# Designing a minibinder against a Bacillota GNAT family acetyltransferase

Target acetyltransferase: MNLILLRPAIEHKEMIVDMMLEWSASRERIVPAAIRFHDYLDYDAYLEHFHFEIEGPLPEGKVRSTTFFAYDVDRKRMVGAINIRHELNAELLHSGGHIGDGIRPSERNKGYATQMIGLALDFCRERGIRSVLMTCDASNKASARTIQKNGGIFHSDFINEIDVLEERYWIELV

Starting minibinder: MLTRLEKFRLKKKFKNAFYDISQEILYEYADRLEESGGGTEAENERLVHELHRYLFDLMDKADREFSKFLGLS

Predicted structure:
């Protein structure tokens, strides 16, 4: 398995849209939120959103973040996405954390999530982030295991905006 | 008076609910177009894409306006 994180670009259109269409067809909520709320069928506009996350005016209460898409080099396939916030505000410290991530439905349970998060933690180290907060639904044991495999330690739980119990994990980076 | 975290909870709830309903509407619209037999596959795809863009633009506007109402922006 040879996974890399790619910044979305024009040349990735076919693979990214294919992934988004698969996810949409599964009728599962697309994750992370950074790839969910924008029209991927207008790909140029979709890319501009990811550029805006890093540069340009920020709305009050928003933090800078970087979105990567996870690419399996050997299979030539986009398998997931991950959003990394460069810092936390009060809202993100309570809910959301540093990292939101997801693997496309057809590529789950193959070790991609664990590897993708590991690569994202390297990005966090390079930016001087020493403690990384992640959350997941308490019922999502696969996500919890993935976080724990990357060194996550349970901290607390909370009820999210749709009345679902979530857990907070902290990952201390060396 | 609501706290900032309580306002943020309402904002997230609103945006996610809007998104979920929008997806349901898109699926029904696509199904109805296919069932009607009135257009080509390419024409149906174009119509679904138009509604997709419209709903996402509307959701973005609604999220911004609700954020203003809540005093979050």
């Amino acid at each position: 398995m040879n996974l890399i994180l790619l910044r979305p670009a024009i040349e990735h259109k076919e693979m990214i849209v294919d992934m988004m269409l698969e996810w949409s067809a599964s009728r599962e909520r697309i994750v992370p939120a950074a790839i969910r709320f924008h029209d991927y069928l207008d790909y140029d506009a979709y890319l501009e959103h990811f550029h805006f996350e890093i540069e340009g005016p920020l709305p009050e209460g928003k933090v800078r973040s970087t979105t990567f898409f996870a690419y399996d080099v050997d299979r030539k396939r986009m398998v997931g996405a991950i959003n990394i916030r460069h810092e936390l505000n009060a809202e993100l410290l309570h809910s959301g954390g540093h990292i939101g991530d997801g693997i496309r439905p057809s590529e789950r349970n193959k070790g991609y999530a664990t590897q993708m998060i590991g690569l994202a933690l390297d990005f966090c180290r390079e930016r001087g982030i020493r403690s990384v907060l992640m959350t997941c639904d308490a019922s999502n044991k696969a996500s919890a295991r993935t976080i724990q495999k990357n060194g996550g330690i349970f901290h607390s739980d909370f009820i999210n905006e749709i009345d679902v119990l979530e857990e907070r994990y902290w990952i201390e980076l060396v | 008076m609501l706290t900032r975290l309580e306002k943020f909870r309402l904002k997230k709830k609103f945006k996610n609910a809007f998104y979920d309903i929008s997806q349901e509407i898109l699926y029904e619209y696509a199904d109805r177009l296919e069932e009607s037999g009135g257009g080509t596959e390419a024409e149906n795809e174009r119509l679904v894409h138009e509604l997709h863009r419209y709903l996402f633009d509307l959701m973005d506007k609604a999220d911004r306006e609700f954020s203003k109402f809540l005093g979050l922006s």

All structures and binding outcomes here were computed, not measured.

## Asn16 to Leu and Tyr27 to Asn

The bottom line on mutating binder Asn16 to Leu and Tyr27 to Asn was improved predicted binding. In helix 1, Asn16 had touched target Arg29 and hydrogen-bonded to target Arg36 and Glu161. Leucine gave up those bonds and lay against target Arg29, Arg36 and Ile162, a surface whose aliphatic parts plausibly suited it. Binder Asn27 kept the tyrosine's contact with target Arg27 but lost Ser24. Both mutations entered the parent sequence, the best design so far, with their separate effects unknown.

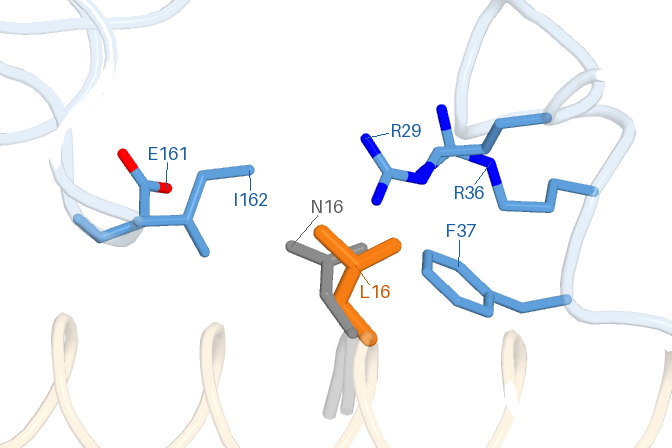
Asn16 to Leu, with the old side chain gray, the new one orange, and target Arg29, Arg36, Phe37, Glu161 and Ile162 blue. Dashes in these pictures mark polar contacts in a single prediction; a bond that most other predictions lack is treated as absent in the text.

## Arg4 to Phe, Phe8 to His, Tyr19 to Gln and Gln23 to Leu

With Arg4 to Phe, Phe8 to His, Tyr19 to Gln and Gln23 to Leu, the binder was predicted to bind far less strongly. These helix 1 residues had reached across the target: Arg4 to its Glu60, Phe8 to its Gly61 and Glu91, Tyr19 to its Arg36 and Phe37, and Gln23 to its Ser24. The variant could not be placed reliably, so lost aromatic packing was only a possible cause. The parent sequence stood.

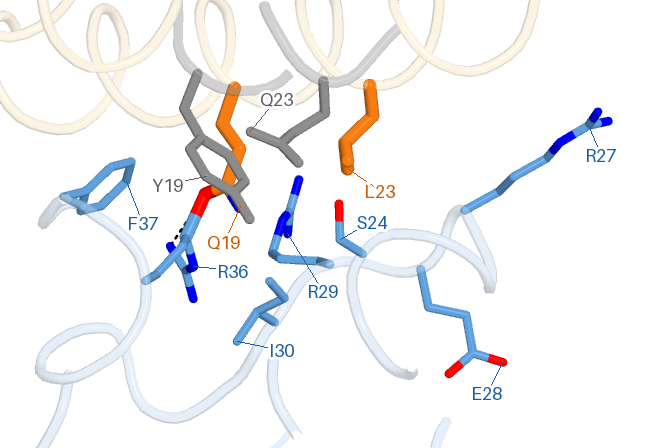
Tyr19 to Gln and Gln23 to Leu, with target Ser24, Arg29, Arg36 and Phe37.

## Leu16 to Pro and Leu72 to Ile

Leu16 to Pro and Leu72 to Ile in the binder disfavored predicted binding. Proline touched target Phe37 in place of Arg29, Arg36 and Ile162, and binder Lys12 lost its salt bridge to target Glu161. Lacking a backbone amide hydrogen, proline may also have strained helix 1. Binder position 72, in the terminal loop, had little contact before or after. Neither mutation was kept.

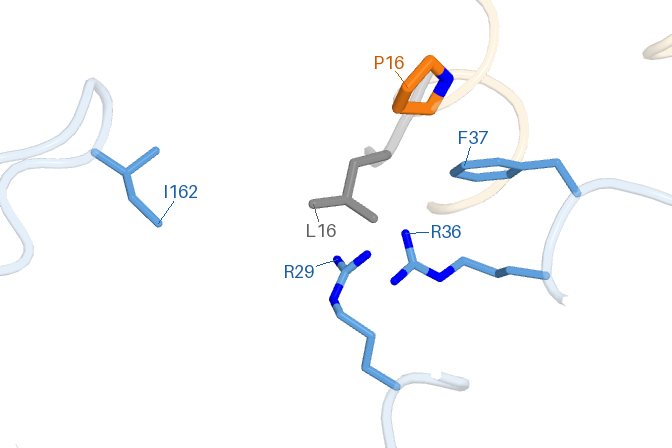
Leu16 to Pro, with target Arg29, Arg36, Phe37 and Ile162.

## Leu5 to Phe and His49 to Leu

For binder Leu5 to Phe and His49 to Leu, the verdict was better predicted binding. Leu5 had rested on target Glu91, and the larger ring also reached target His94. In helix 2, Leu49 preserved the contact with target Leu41 while making it fully nonpolar. Either change could have improved packing, and both joined the parent sequence.

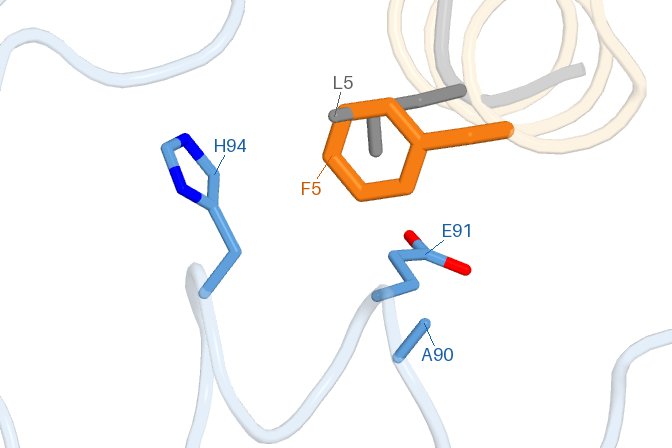
Leu5 to Phe, with target Ala90, Glu91 and His94.

## Phe8 to Asn and His52 to Met

Carrying Phe8 to Asn and His52 to Met, the binder was expected to bind much more weakly. Phe8 had covered target Glu60 and Gly61, whereas the small, polar asparagine only grazed target Glu91. Binder Phe5 also lost target His94. Met52 stayed against target Tyr40 and Leu41 without the histidine's hydrogen bond to target Asp39. Losing the ring at position 8 was a plausible cause, though not isolated, and the pair was dropped.

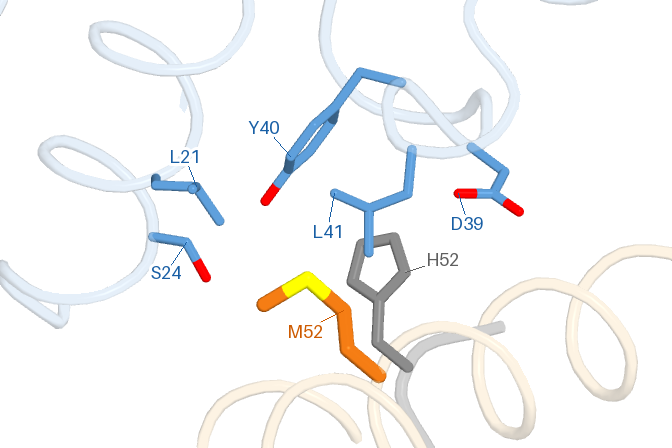
His52 to Met, with target Leu21, Ser24, Asp39, Tyr40 and Leu41.

## Arg9 to Val and Leu72 to Arg

Arg9 to Val and Leu72 to Arg in the binder strongly disfavored modelled binding. Valine still met target Glu161 but could not replace Arg9's hydrogen bond to target His94, and Arg72 found no stable partner. Valine's shorter reach and poorer fit to a helix may both have mattered. The parent sequence was unchanged.

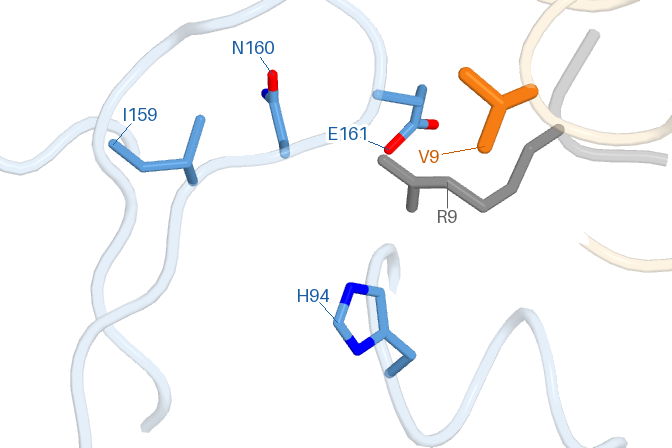
Arg9 to Val, with target His94, Ile159, Asn160 and Glu161.

## Phe5 to Arg, Asn27 to Ser, His52 to Met and Arg53 to Glu

The result of binder Phe5 to Arg, Asn27 to Ser, His52 to Met and Arg53 to Glu was far poorer predicted binding. No dependable pose emerged. Arg53 had formed a salt bridge with target Asp39, so glutamate could have introduced repulsion just as His52's hydrogen bond to that aspartate disappeared. Phe5's packing against target Glu91 and His94, and Asn27's against target Arg27, were also at stake. All four mutations were discarded.

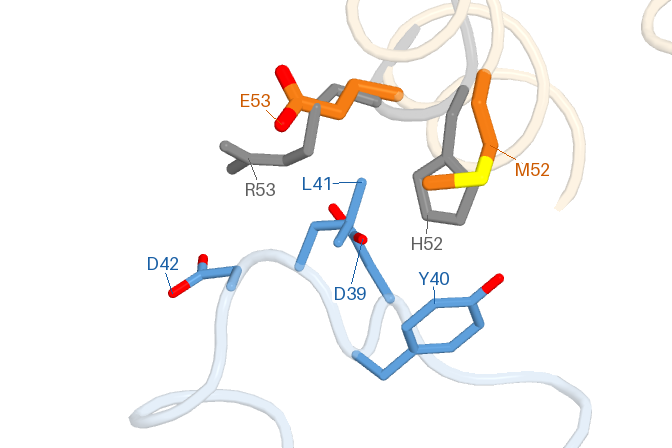
His52 to Met and Arg53 to Glu, with the variant laid onto the earlier pose beside target Asp39, Tyr40, Leu41 and Asp42.

## Ala17 to Lys and Ile21 to Ala

Ala17 to Lys and Ile21 to Ala in binder helix 1 favored predicted binding. Neither original residue had consistently touched the target. Lys17 now reached target Ile162, presumably through its long aliphatic stem, while the contacts offered no explanation for any effect of Ala21. Both were carried forward, although binder Lys12 lost a salt bridge to target Glu91.

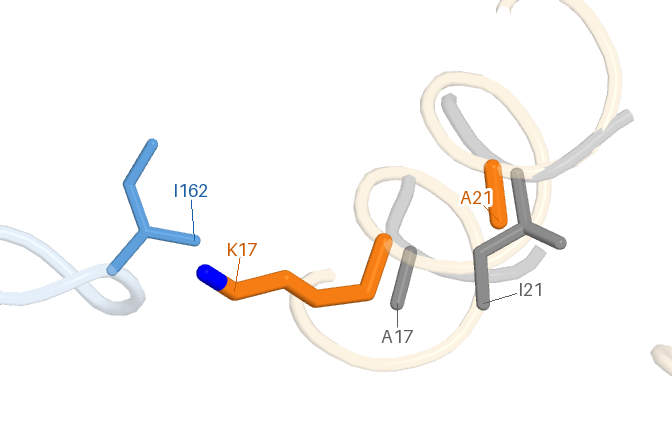
Ala17 to Lys and Ile21 to Ala, with target Ile162.

## Arg4 to Leu, Lys15 to Met, Leu26 to Thr and His52 to Arg

After Arg4 to Leu, Lys15 to Met, Leu26 to Thr and His52 to Arg, the binder was predicted to bind more strongly. Leu4 replaced a salt bridge to target Glu60 with packing, and Met15 gave target Phe37 an uncharged neighbor, probably a better match for its ring. Thr26 made no lasting contact. Arg52 only brushed target Ser24 and Tyr40, suggesting that the histidine's bond to target Asp39 was dispensable. Elsewhere, binder Arg9 switched its hydrogen bonding from target His94 to the backbone of target Ile159 and Asn160. The four entered the parent sequence together.

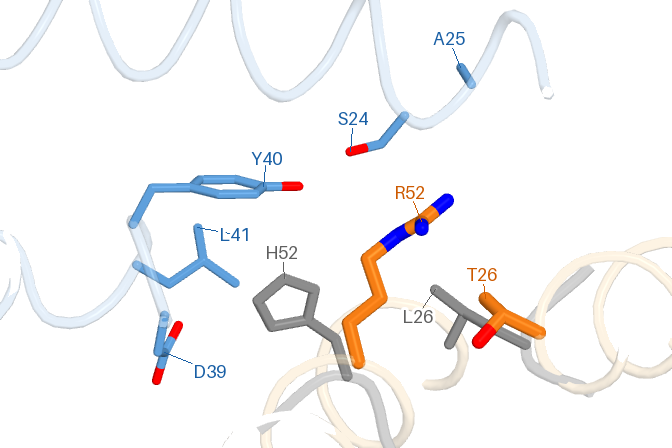
His52 to Arg and Leu26 to Thr, with target Ser24, Ala25, Asp39, Tyr40 and Leu41.

## Lys13 to Glu, Leu16 to Asp, Asp31 to Glu and Leu72 to Thr

Lys13 to Glu, Leu16 to Asp, Asp31 to Glu and Leu72 to Thr in the binder heavily disfavored predicted binding. The variant's placement was uncertain. Lys13 had lain against target Glu161 and Leu16 against target Arg29 and Ile162, so acids there may have repelled the glutamate and spoiled nonpolar packing. Binder Asp31 had paired with target Arg27 and its replacement kept the charge, while Leu72 had been peripheral. None was retained.

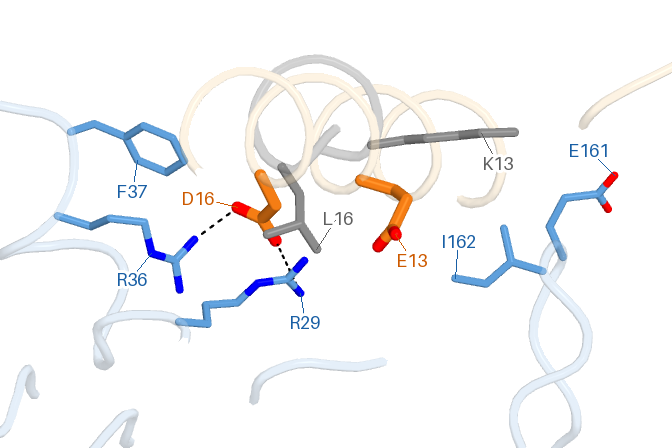
Leu16 to Asp and Lys13 to Glu, with target Arg29, Arg36, Phe37, Glu161 and Ile162.

## Lys12 to Gln and Lys13 to Leu

The bottom line on binder Lys12 to Gln and Lys13 to Leu was poorer predicted binding. Lys12 had made a salt bridge to target Glu91, bonded to the backbone of target Ser95 and touched target Glu161. Neutral glutamine held only Glu91, through a hydrogen bond and packing. Leu13 left target Glu161 and merely skimmed Ile162. This acidic patch seemed to prefer positive side chains, and the parent sequence kept its lysines.

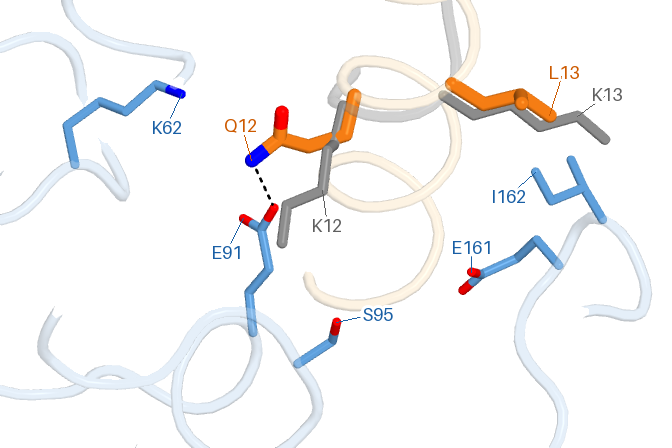
Lys12 to Gln and Lys13 to Leu, with target Lys62, Glu91, Ser95, Glu161 and Ile162.

## Phe5 to Tyr, Lys13 to Trp, Asn27 to Glu and Leu49 to Phe

With Phe5 to Tyr, Lys13 to Trp, Asn27 to Glu and Leu49 to Phe, the binder was expected to bind less strongly. Tyr5 hydrogen-bonded to target His94 but left target Ala90 and Glu91. Trp13 added target Ile162, Glu27 added target Ser24 and Ala25, and Phe49 remained on target Leu41. Meanwhile binder Leu4, Phe8 and Lys12 lost target Glu60, Lys62 and Ser95, respectively. Losses near the start of helix 1 may have outweighed the gains, and the variant was set aside.

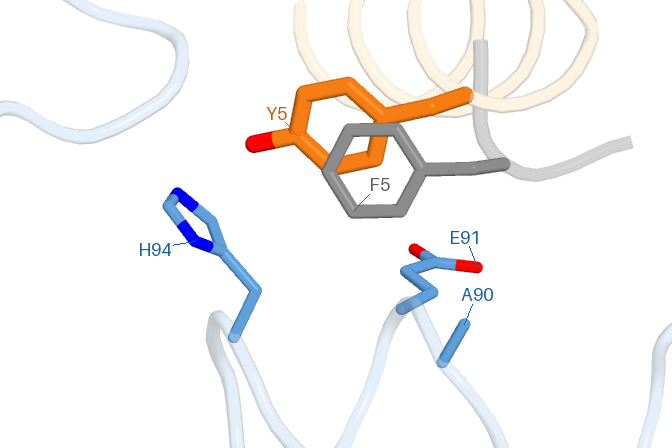
Phe5 to Tyr, with target Ala90, Glu91 and His94.

## Met15 to Ile and Gln23 to Met

Met15 to Ile and Gln23 to Met in the binder sharply disfavored computed binding. Met15 had leaned on target Phe37, and Gln23 had scarcely reached target Ser24. Branched isoleucine might have fitted the ring less well than flexible methionine, but without a trustworthy pose the size of the drop went unexplained. The parent sequence stood.

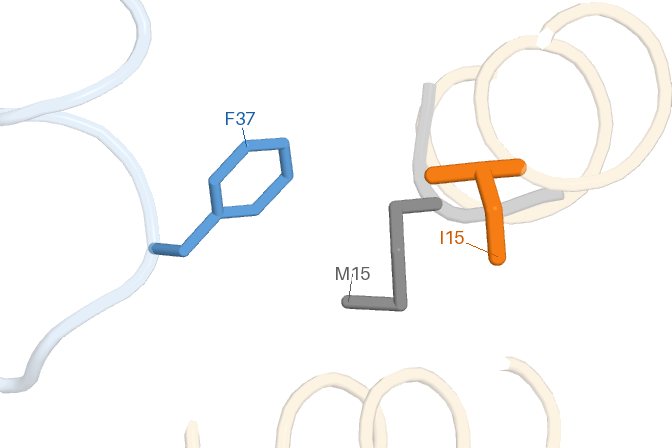
Met15 to Ile, with target Phe37.

## Phe56 to Ser and Met59 to Ile

For binder Phe56 to Ser and Met59 to Ile, the verdict was much poorer predicted binding. From helix 2, Phe56 had spanned target Phe37, His38, Asp39 and Tyr40. Serine retained only Phe37, which binder position 59 no longer held. The binder shifted, and its Leu4 and Phe5 lost contacts, suggesting that a hydrophobic anchor had been removed. Neither mutation was kept.

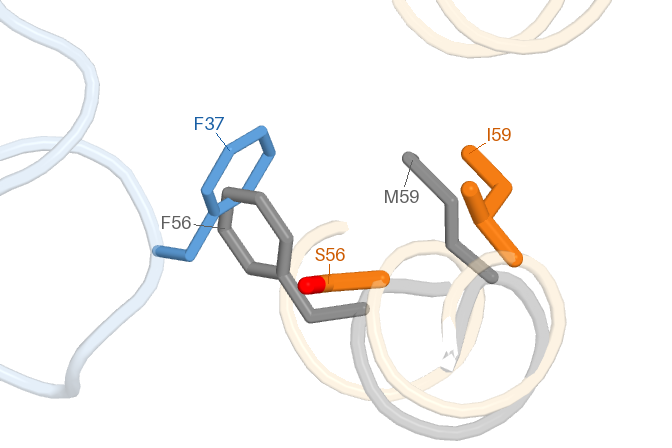
Phe56 to Ser and Met59 to Ile beside target Phe37, with the old binder laid onto the new pose.

## Arg53 to Asn and Met59 to Val

Given Arg53 to Asn and Met59 to Val, the binder was predicted to bind far more weakly. Asparagine hardly reached target Asp39, losing the arginine's salt bridge there and its packing against target Leu41. Val59 lost target Phe37, and the binder again moved. Both shifted variants had replaced Met59 with a shorter, branched residue, which implicated that position without isolating it. The parent sequence was retained.

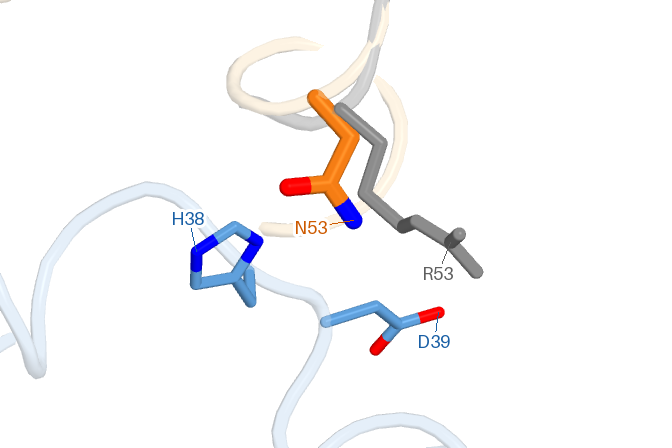
Arg53 to Asn beside target His38 and Asp39, with the old binder laid onto the new pose.

## The final design and what the predictions favored

The best design emerged from the trial of Arg4 to Leu, Lys15 to Met, Leu26 to Thr and His52 to Arg. It also inherited Phe5, Leu16, Lys17, Ala21, Asn27 and Leu49, and its predicted binding was far better than that of the start.

Final minibinder: MLTLFEKFRLKKKFMLKFYDASQEITNEYADRLEESGGGTEAENERLVLELRRYLFDLMDKADREFSKFLGLS

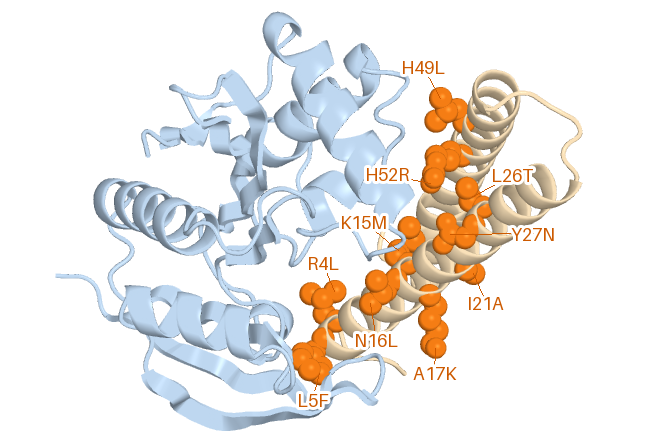
The final complex, with the target pale blue, the binder pale orange and side chains differing from the start as orange spheres.

Because mutations came in groups, the preferences at single positions remained inferences. On binder helix 1, the predictions favored phenylalanines at 5 and 8, the first against target Ala90, Glu91 and His94 and the second against target Gly61, Lys62 and Glu91. They favored long, positive side chains at binder 9, 12 and 13 near target Glu91 and Glu161, with binder Leu16 and Lys17 covering target Ile162. Farther along, the charges reversed, with binder Asp20 and Asp31 pairing with target Arg29 and Arg27.

Around target Phe37, the predictions favored aromatic or flexible nonpolar side chains, supplied by binder Met15, Tyr19, Phe56 and Met59. Beside this cluster, binder Leu49 met target Leu41 and binder Arg53 paired with target Asp39. The changes to avoid, as predicted, were proline at binder position 16, acids at 13, 16 or 53, smaller polar replacements for the aromatics, and β-branched residues in place of the methionines at 15 and 59.